# Designing a nanobody against Xanthomonas Hpa3

The target is Hpa3 from Xanthomonas: MILESHNQTAATTAFFIGLSACLGLPGELAQRLGEGETILGPAGMLCRVHTQGQPGELMAFPEVILPLAARELGGEEVVMLLSLQEQLLTEYGWRLTLSDLGLLCVCPLLLVRTPEEVAAALDRGQVVARVVLDALATQVDKTQEVAS

The starting nanobody, numbered sequentially along its chain: QVQLQESGGGLVQAGGSLRLSCAASERTSVLKVMGWFRQGPGKEREFAAAINLKSGSTYYADSVKGRFTISRDNDKNTVYLQMNSLKPDDTAVYYCAAGLISDPGYIPLPAFYAYWGQGTQVTVSS

The predicted pose of the binder on its target:
């Protein structure tokens, strides 16, 4: 129905205006983020936010995209990332997965609903993403030293 | 943790040359590309040049092709940017960056570089 579409659009627009304010982003970036585009987060990581649901019950699915292409990972790197997955789930409440871009990403396990909660998740997710990158670099170096 | 240290920036006359260096604190096989981005006054950070650390393939922004040359010294974990025929428009802070993706489509995109140096100023006077 046209009325449902209008109400859903207005609620989504208000959500992303609120989110951009929480993140300190220009309103133009809020519109792009609301259209599903990837934007550069304040800590330098690519971020996306998917939304689903009805007005008043809107759920958000923040996603922090890592600069890691699955096709360029070797077997030892994959094993290390699978081992790290357990730690990410249990210690951080985040999951490591593959985005539709072929890049790895991290997503929170907990549902988030408000712009404030999503902004906090994006900030934390960029920290989690850095943990993954640093662990990969450290573990690959250690494995190479042992093997040689 | 990988750390990048730039050197070689400074003031130079138009038409002159300058060589930038970037040393990585450690070499790992996970690093696939190293390169240079620059940010001029009031401008966005833009790609200048990159080199694939395994293949040696080089990539350049159109604005620097033929004037800039990127190279590497594998023995010292170091990449170099030789900048010739410098123009006032080349004035910028030059940032060394290292990335984990070698796919050419990502090489010009700063978001796909995991490690960054602090930057070194290059000023080209007219």

Every structure and outcome here is predicted, and none is measured.

## Trial 1: I101V

Q: Verdict on I101V in the binder's CDR3?

A: Neutral for predicted binding, so the parent sequence, the best design so far, stays. Like Ile101, valine rests against target Pro67, Leu68 and Ala69. This nonpolar patch seems not to need isoleucine's extra carbon.

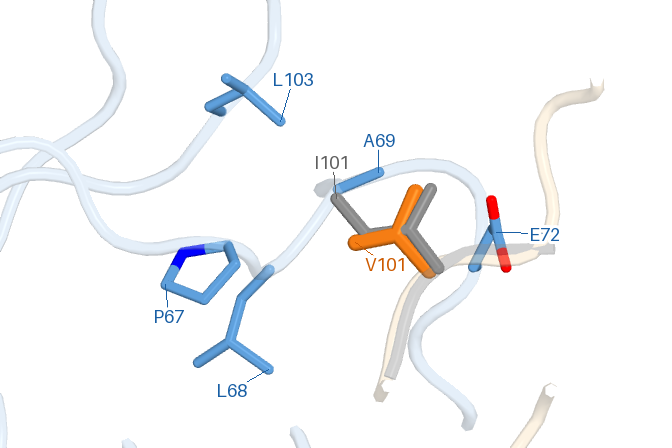
I101V, with the old side chain gray, the new one orange, and target Pro67, Leu68, Ala69, Glu72 and Leu103 blue. Here and below, any dashes link polar atoms that lie close in one sampled model; only those that persist from model to model count as bonds in the text.

## Trial 2: G105P

Q: If you tried G105P in CDR3, what would you anticipate for binding?

A: A steep predicted decline. Binder Gly105 has no lasting target contact, yet the variant cannot be placed reliably. Proline's rigid ring may forbid a loop shape that glycine allows.

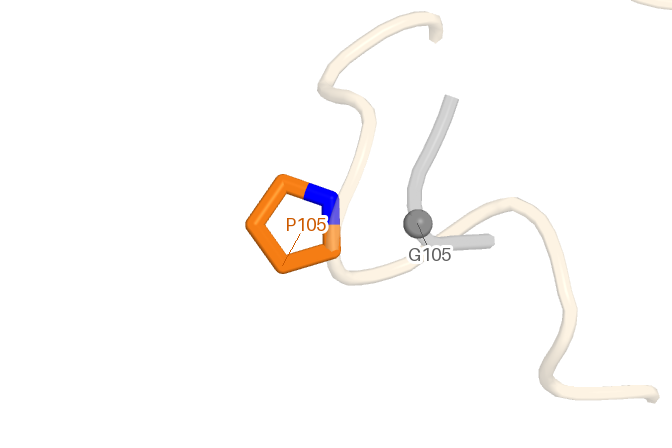
G105P, with no target residue near enough to draw.

## Trial 3: D103H

Q: Should I prioritize D103H in CDR3?

A: No, predicted binding falls sharply. Binder Asp103 forms a salt bridge with target Arg71 and a backbone hydrogen bond to target Glu72. Histidine gives up the negative charge, which probably explains why no convincing complex emerges.

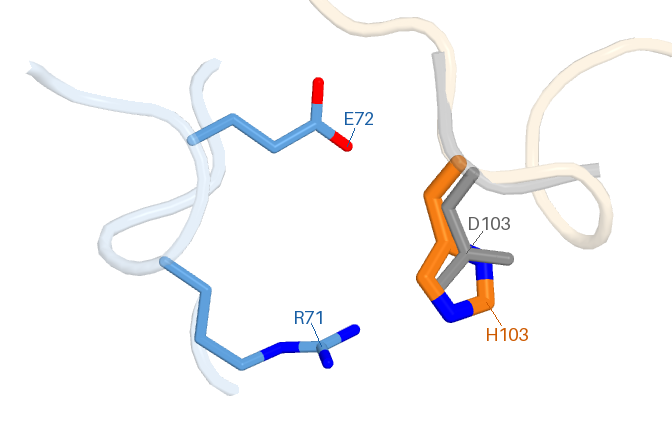
D103H overlaid on the parent's pose, beside target Arg71 and Glu72.

## Trial 4: E26Y

Q: Is E26Y in CDR1 something I'd regret ordering?

A: No, it improves predicted binding and joins the parent sequence. Binder Glu26 sits near target Asp141, another negative charge, whereas the neutral Tyr26 lies against it. Binder Tyr115 also gains a hydrogen bond to target Asp134. Trading repulsion for contact plausibly drives the gain.

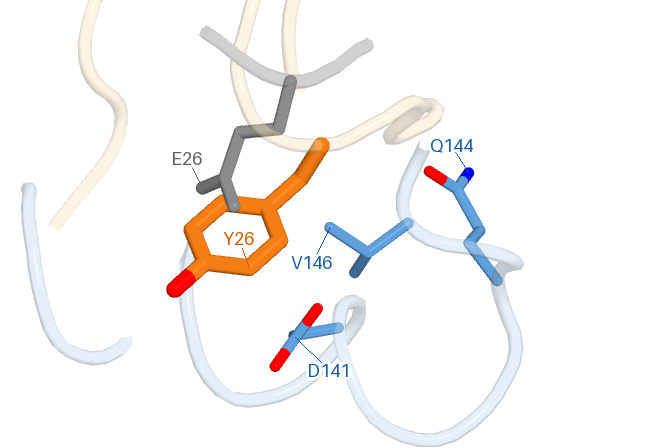
E26Y beside target Asp141, Gln144 and Val146.

## Trial 5: L109G

Q: Does the L109G variant lose affinity for the target?

A: Yes, the computed loss is large, and the binding position becomes uncertain. Leu109 in CDR3 has no persistent target partner, so contacts do not explain this. It may support the loop's own shape.

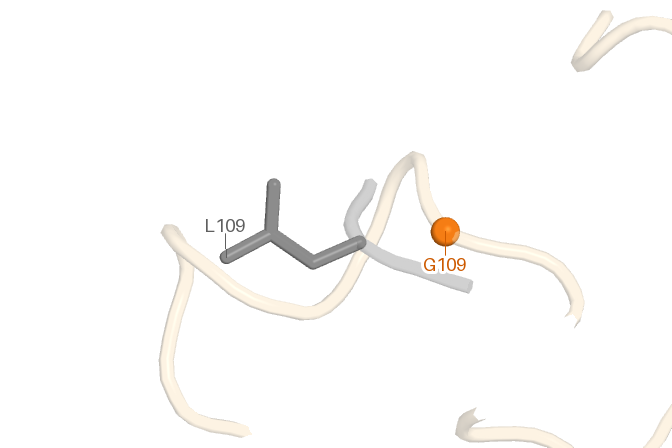
L109G, with no target residue within drawing range.

## Trial 6: I101K

Q: What verdict would you give I101K in CDR3?

A: Strongly unfavourable for modelled binding, with no dependable fit. Lysine brings a charge to where binder Ile101 meets target Pro67, Leu68 and Ala69. Their nonpolar side chains presumably cannot compensate for the water that charge would shed.

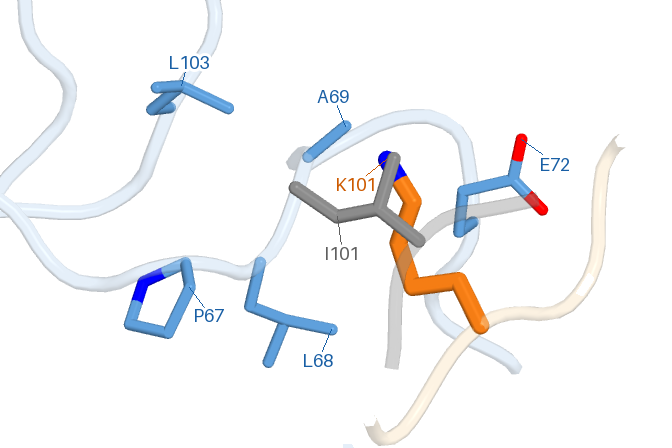
I101K near target Pro67, Leu68 and Ala69.

## Trial 7: S102H

Q: Verdict on S102H in CDR3?

A: Highly detrimental to predicted binding. Binder Ser102 hydrogen-bonds to target Glu72 through both backbone and side chain, while the variant finds no clear placement. A bulky ring may not fit where the small hydroxyl does.

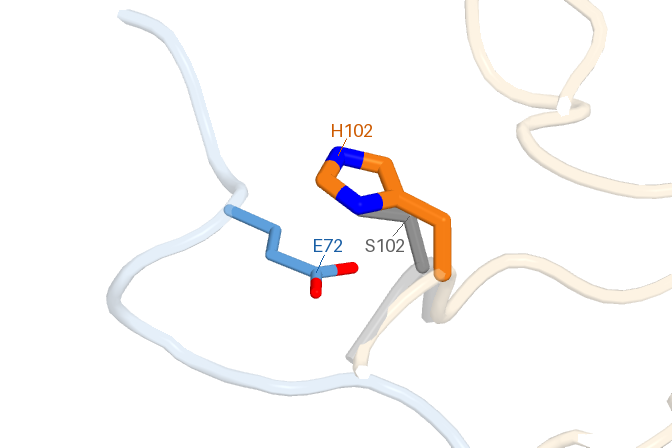
S102H beside target Glu72.

## Trial 8: I101G

Q: If you tried I101G in the binder, what outcome would you anticipate?

A: A large decline in computed binding, leaving the complex ill-defined. Glycine has no side chain to cover target Pro67, Leu68 and Ala69. Taken with valine and lysine, this suggests that the position needs nonpolar bulk.

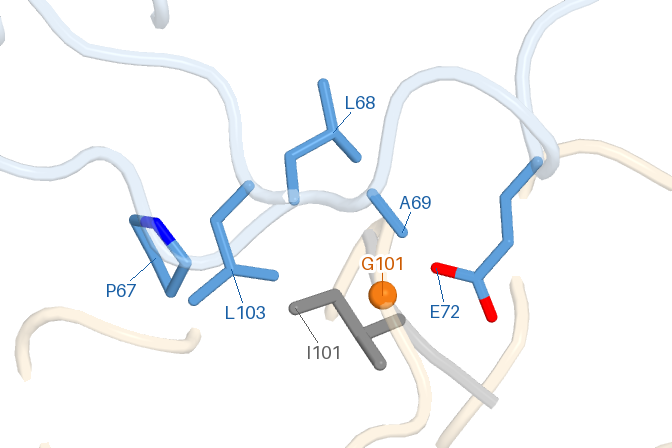
I101G near target Pro67, Leu68 and Ala69.

## Trial 9: L100I

Q: Should I prioritize L100I when choosing which binders to make?

A: No, expected binding drops steeply. Leu100 in CDR3 leans on target Leu68, but its isomer yields no trustworthy arrangement. Isoleucine branches nearer the backbone, so shape is the likely problem.

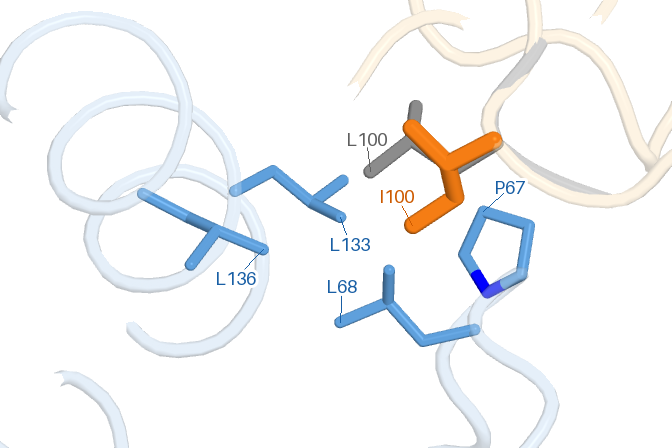
L100I overlaid on the parent's pose, among target Pro67, Leu68, Leu133 and Leu136.

## Trial 10: V30A

Q: Would I regret ordering V30A in CDR1?

A: Not really; predicted binding is about the same, and the parent sequence stays. Binder Val30 nestles against target Leu136 and Ala137, while the smaller alanine only grazes these and Glu77. Binder Tyr106 gains contact with target Leu103 as binder Ile101 loses target Leu68, so the shifts may balance.

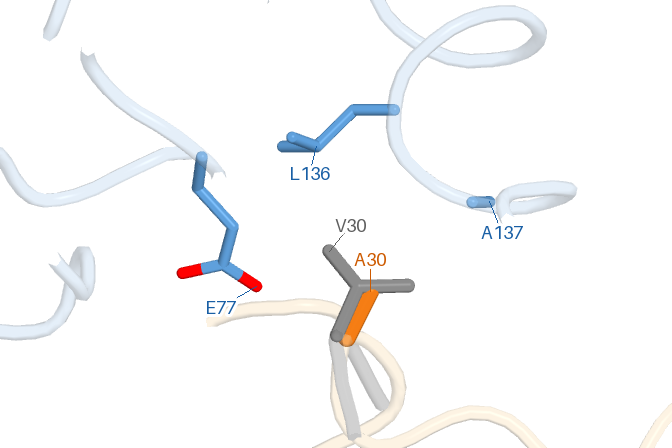
V30A near target Glu77, Leu136 and Ala137.

## Trial 11: S102V

Q: Does the S102V variant lose affinity?

A: Yes, predicted affinity falls heavily, and no credible binding mode remains. Valine is fairly small, but it is branched and lacks the hydroxyl that binder Ser102 offers target Glu72. Either feature could be responsible.

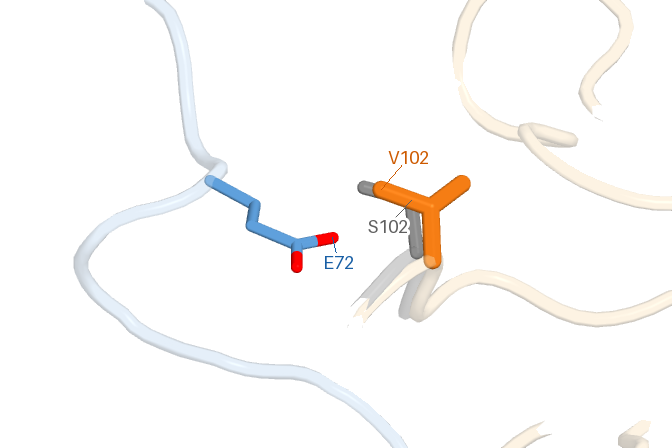
S102V beside target Glu72.

## Trial 12: S102D

Q: What verdict would you give S102D for binding the target?

A: Very unfavourable in the prediction, with the binder's position unresolved. Aspartate replaces the hydrogen-bond donor of binder Ser102 with a negative charge that probably repels target Glu72. Polarity alone seems insufficient.

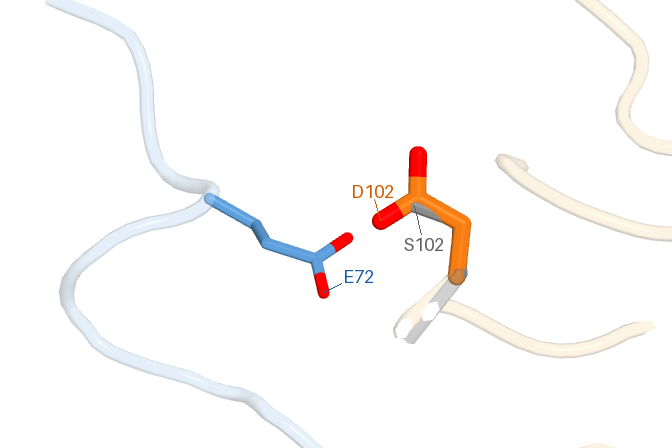
S102D overlaid on the parent's pose, beside target Glu72.

## Trial 13: L100D

Q: Verdict on L100D in CDR3?

A: Severely detrimental to modelled binding. Binder Leu100 makes a hydrophobic contact with target Leu68, whereas the variant has no reliable fit. Burying a carboxylate among nonpolar side chains is likely costly.

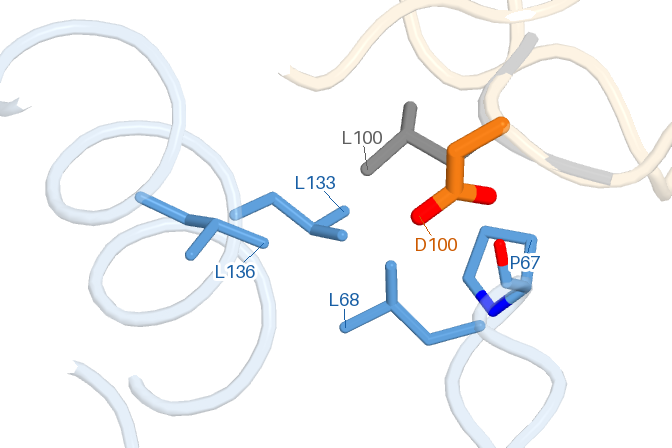
L100D overlaid on the parent's pose, among target Pro67, Leu68, Leu133 and Leu136.

## Trial 14: R27K

Q: If you tried R27K in CDR1, what would you anticipate?

A: Essentially no change in predicted binding, so it is not adopted. Binder Arg27 lies against target Gln144, while lysine merely brushes target Asp141, Gln144 and Glu145. Binder Lys32 also loses its hydrogen bond to the backbone of target Glu72. Keeping a positive charge by the acidic stretch around target Gln144 may be enough.

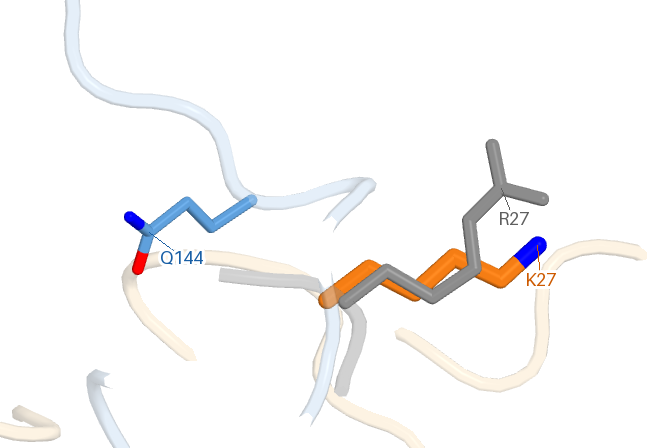
R27K beside target Gln144.

## Trial 15: S102L

Q: Should I prioritize S102L in CDR3?

A: No, computed binding is far weaker, with no settled placement. Leucine cannot reproduce the side-chain hydrogen bond from binder Ser102 to target Glu72. Like histidine, valine and aspartate, it both adds bulk and removes the hydroxyl, so these causes cannot be separated.

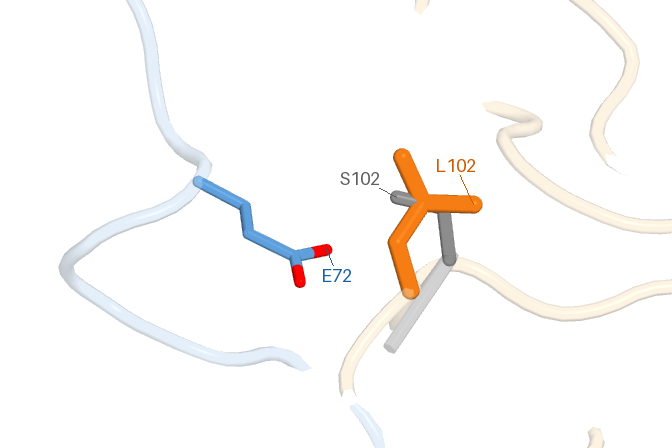
S102L beside target Glu72.

## Trial 16: L100M

Q: Is L100M in CDR3 something I'd regret ordering?

A: No, predicted binding improves, and the substitution enters the parent sequence. Binder Met100 keeps leucine's contact with target Leu68 and also reaches target Leu133. Binder Tyr106 gains contact with target Leu103, though binder Tyr115 loses a hydrogen bond to the backbone of target Leu133. A flexible, unbranched, nonpolar chain apparently suits this site in a way that isoleucine and aspartate do not.

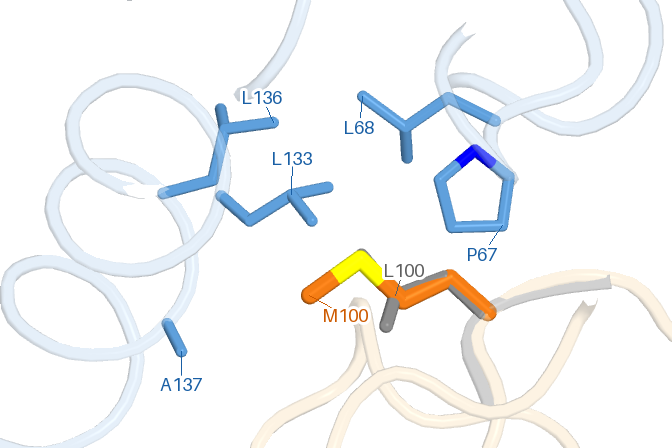
L100M among target Pro67, Leu68, Leu133, Leu136 and Ala137.

## Trial 17: F112M

Q: Does the F112M variant lose affinity for the target?

A: No, it gains predicted affinity and becomes the parent sequence. Met112 in CDR3 touches target Leu46, Pro67 and Leu103 just as Phe112 does, so the contacts leave the gain unexplained. Methionine may adapt to this surface better than a rigid ring.

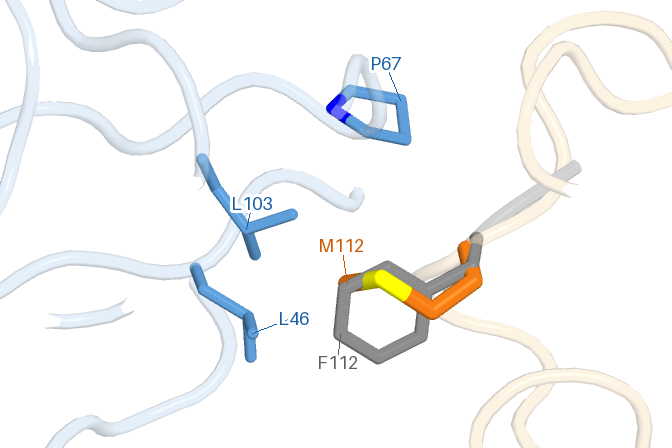
F112M against target Leu46, Pro67 and Leu103.

## The resulting design

The best design carries E26Y, L100M and F112M. It has a confidently modelled interface and is predicted to bind far better than the start.

Its sequence: QVQLQESGGGLVQAGGSLRLSCAASYRTSVLKVMGWFRQGPGKEREFAAAINLKSGSTYYADSVKGRFTISRDNDKNTVYLQMNSLKPDDTAVYYCAAGMISDPGYIPLPAMYAYWGQGTQVTVSS

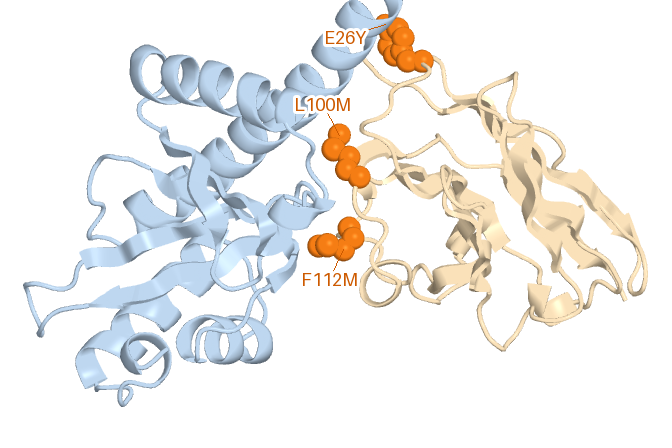
The whole final complex, with the target pale blue, the binder pale orange and the substituted side chains as orange spheres.

## What Hpa3 wants from a binder

The predictions favor a CDR3 that covers the target's nonpolar surface at Leu46, Pro67, Leu68, Ala69, Leu103 and Leu133. Methionine does best at binder positions 100 and 112, and isoleucine or valine serves at 101. Alongside these, binder Ser102 supplies a small hydrogen-bond donor for target Glu72, and binder Asp103 a negative charge for target Arg71. Binder Tyr106, Ala111, Ala114 and Tyr115 also make contacts, but their alternatives are untested.

CDR1 appears more tolerant, accepting lysine at 27 and alanine at 30, and tyrosine is preferred to glutamate at 26, next to target Asp141.

On the binder, the predictions argue against isoleucine or aspartate at 100, lysine or glycine at 101, larger residues without a hydroxyl at 102, and histidine at 103. They also favor keeping Gly105 and Leu109, which may shape the loop without steadily touching the target.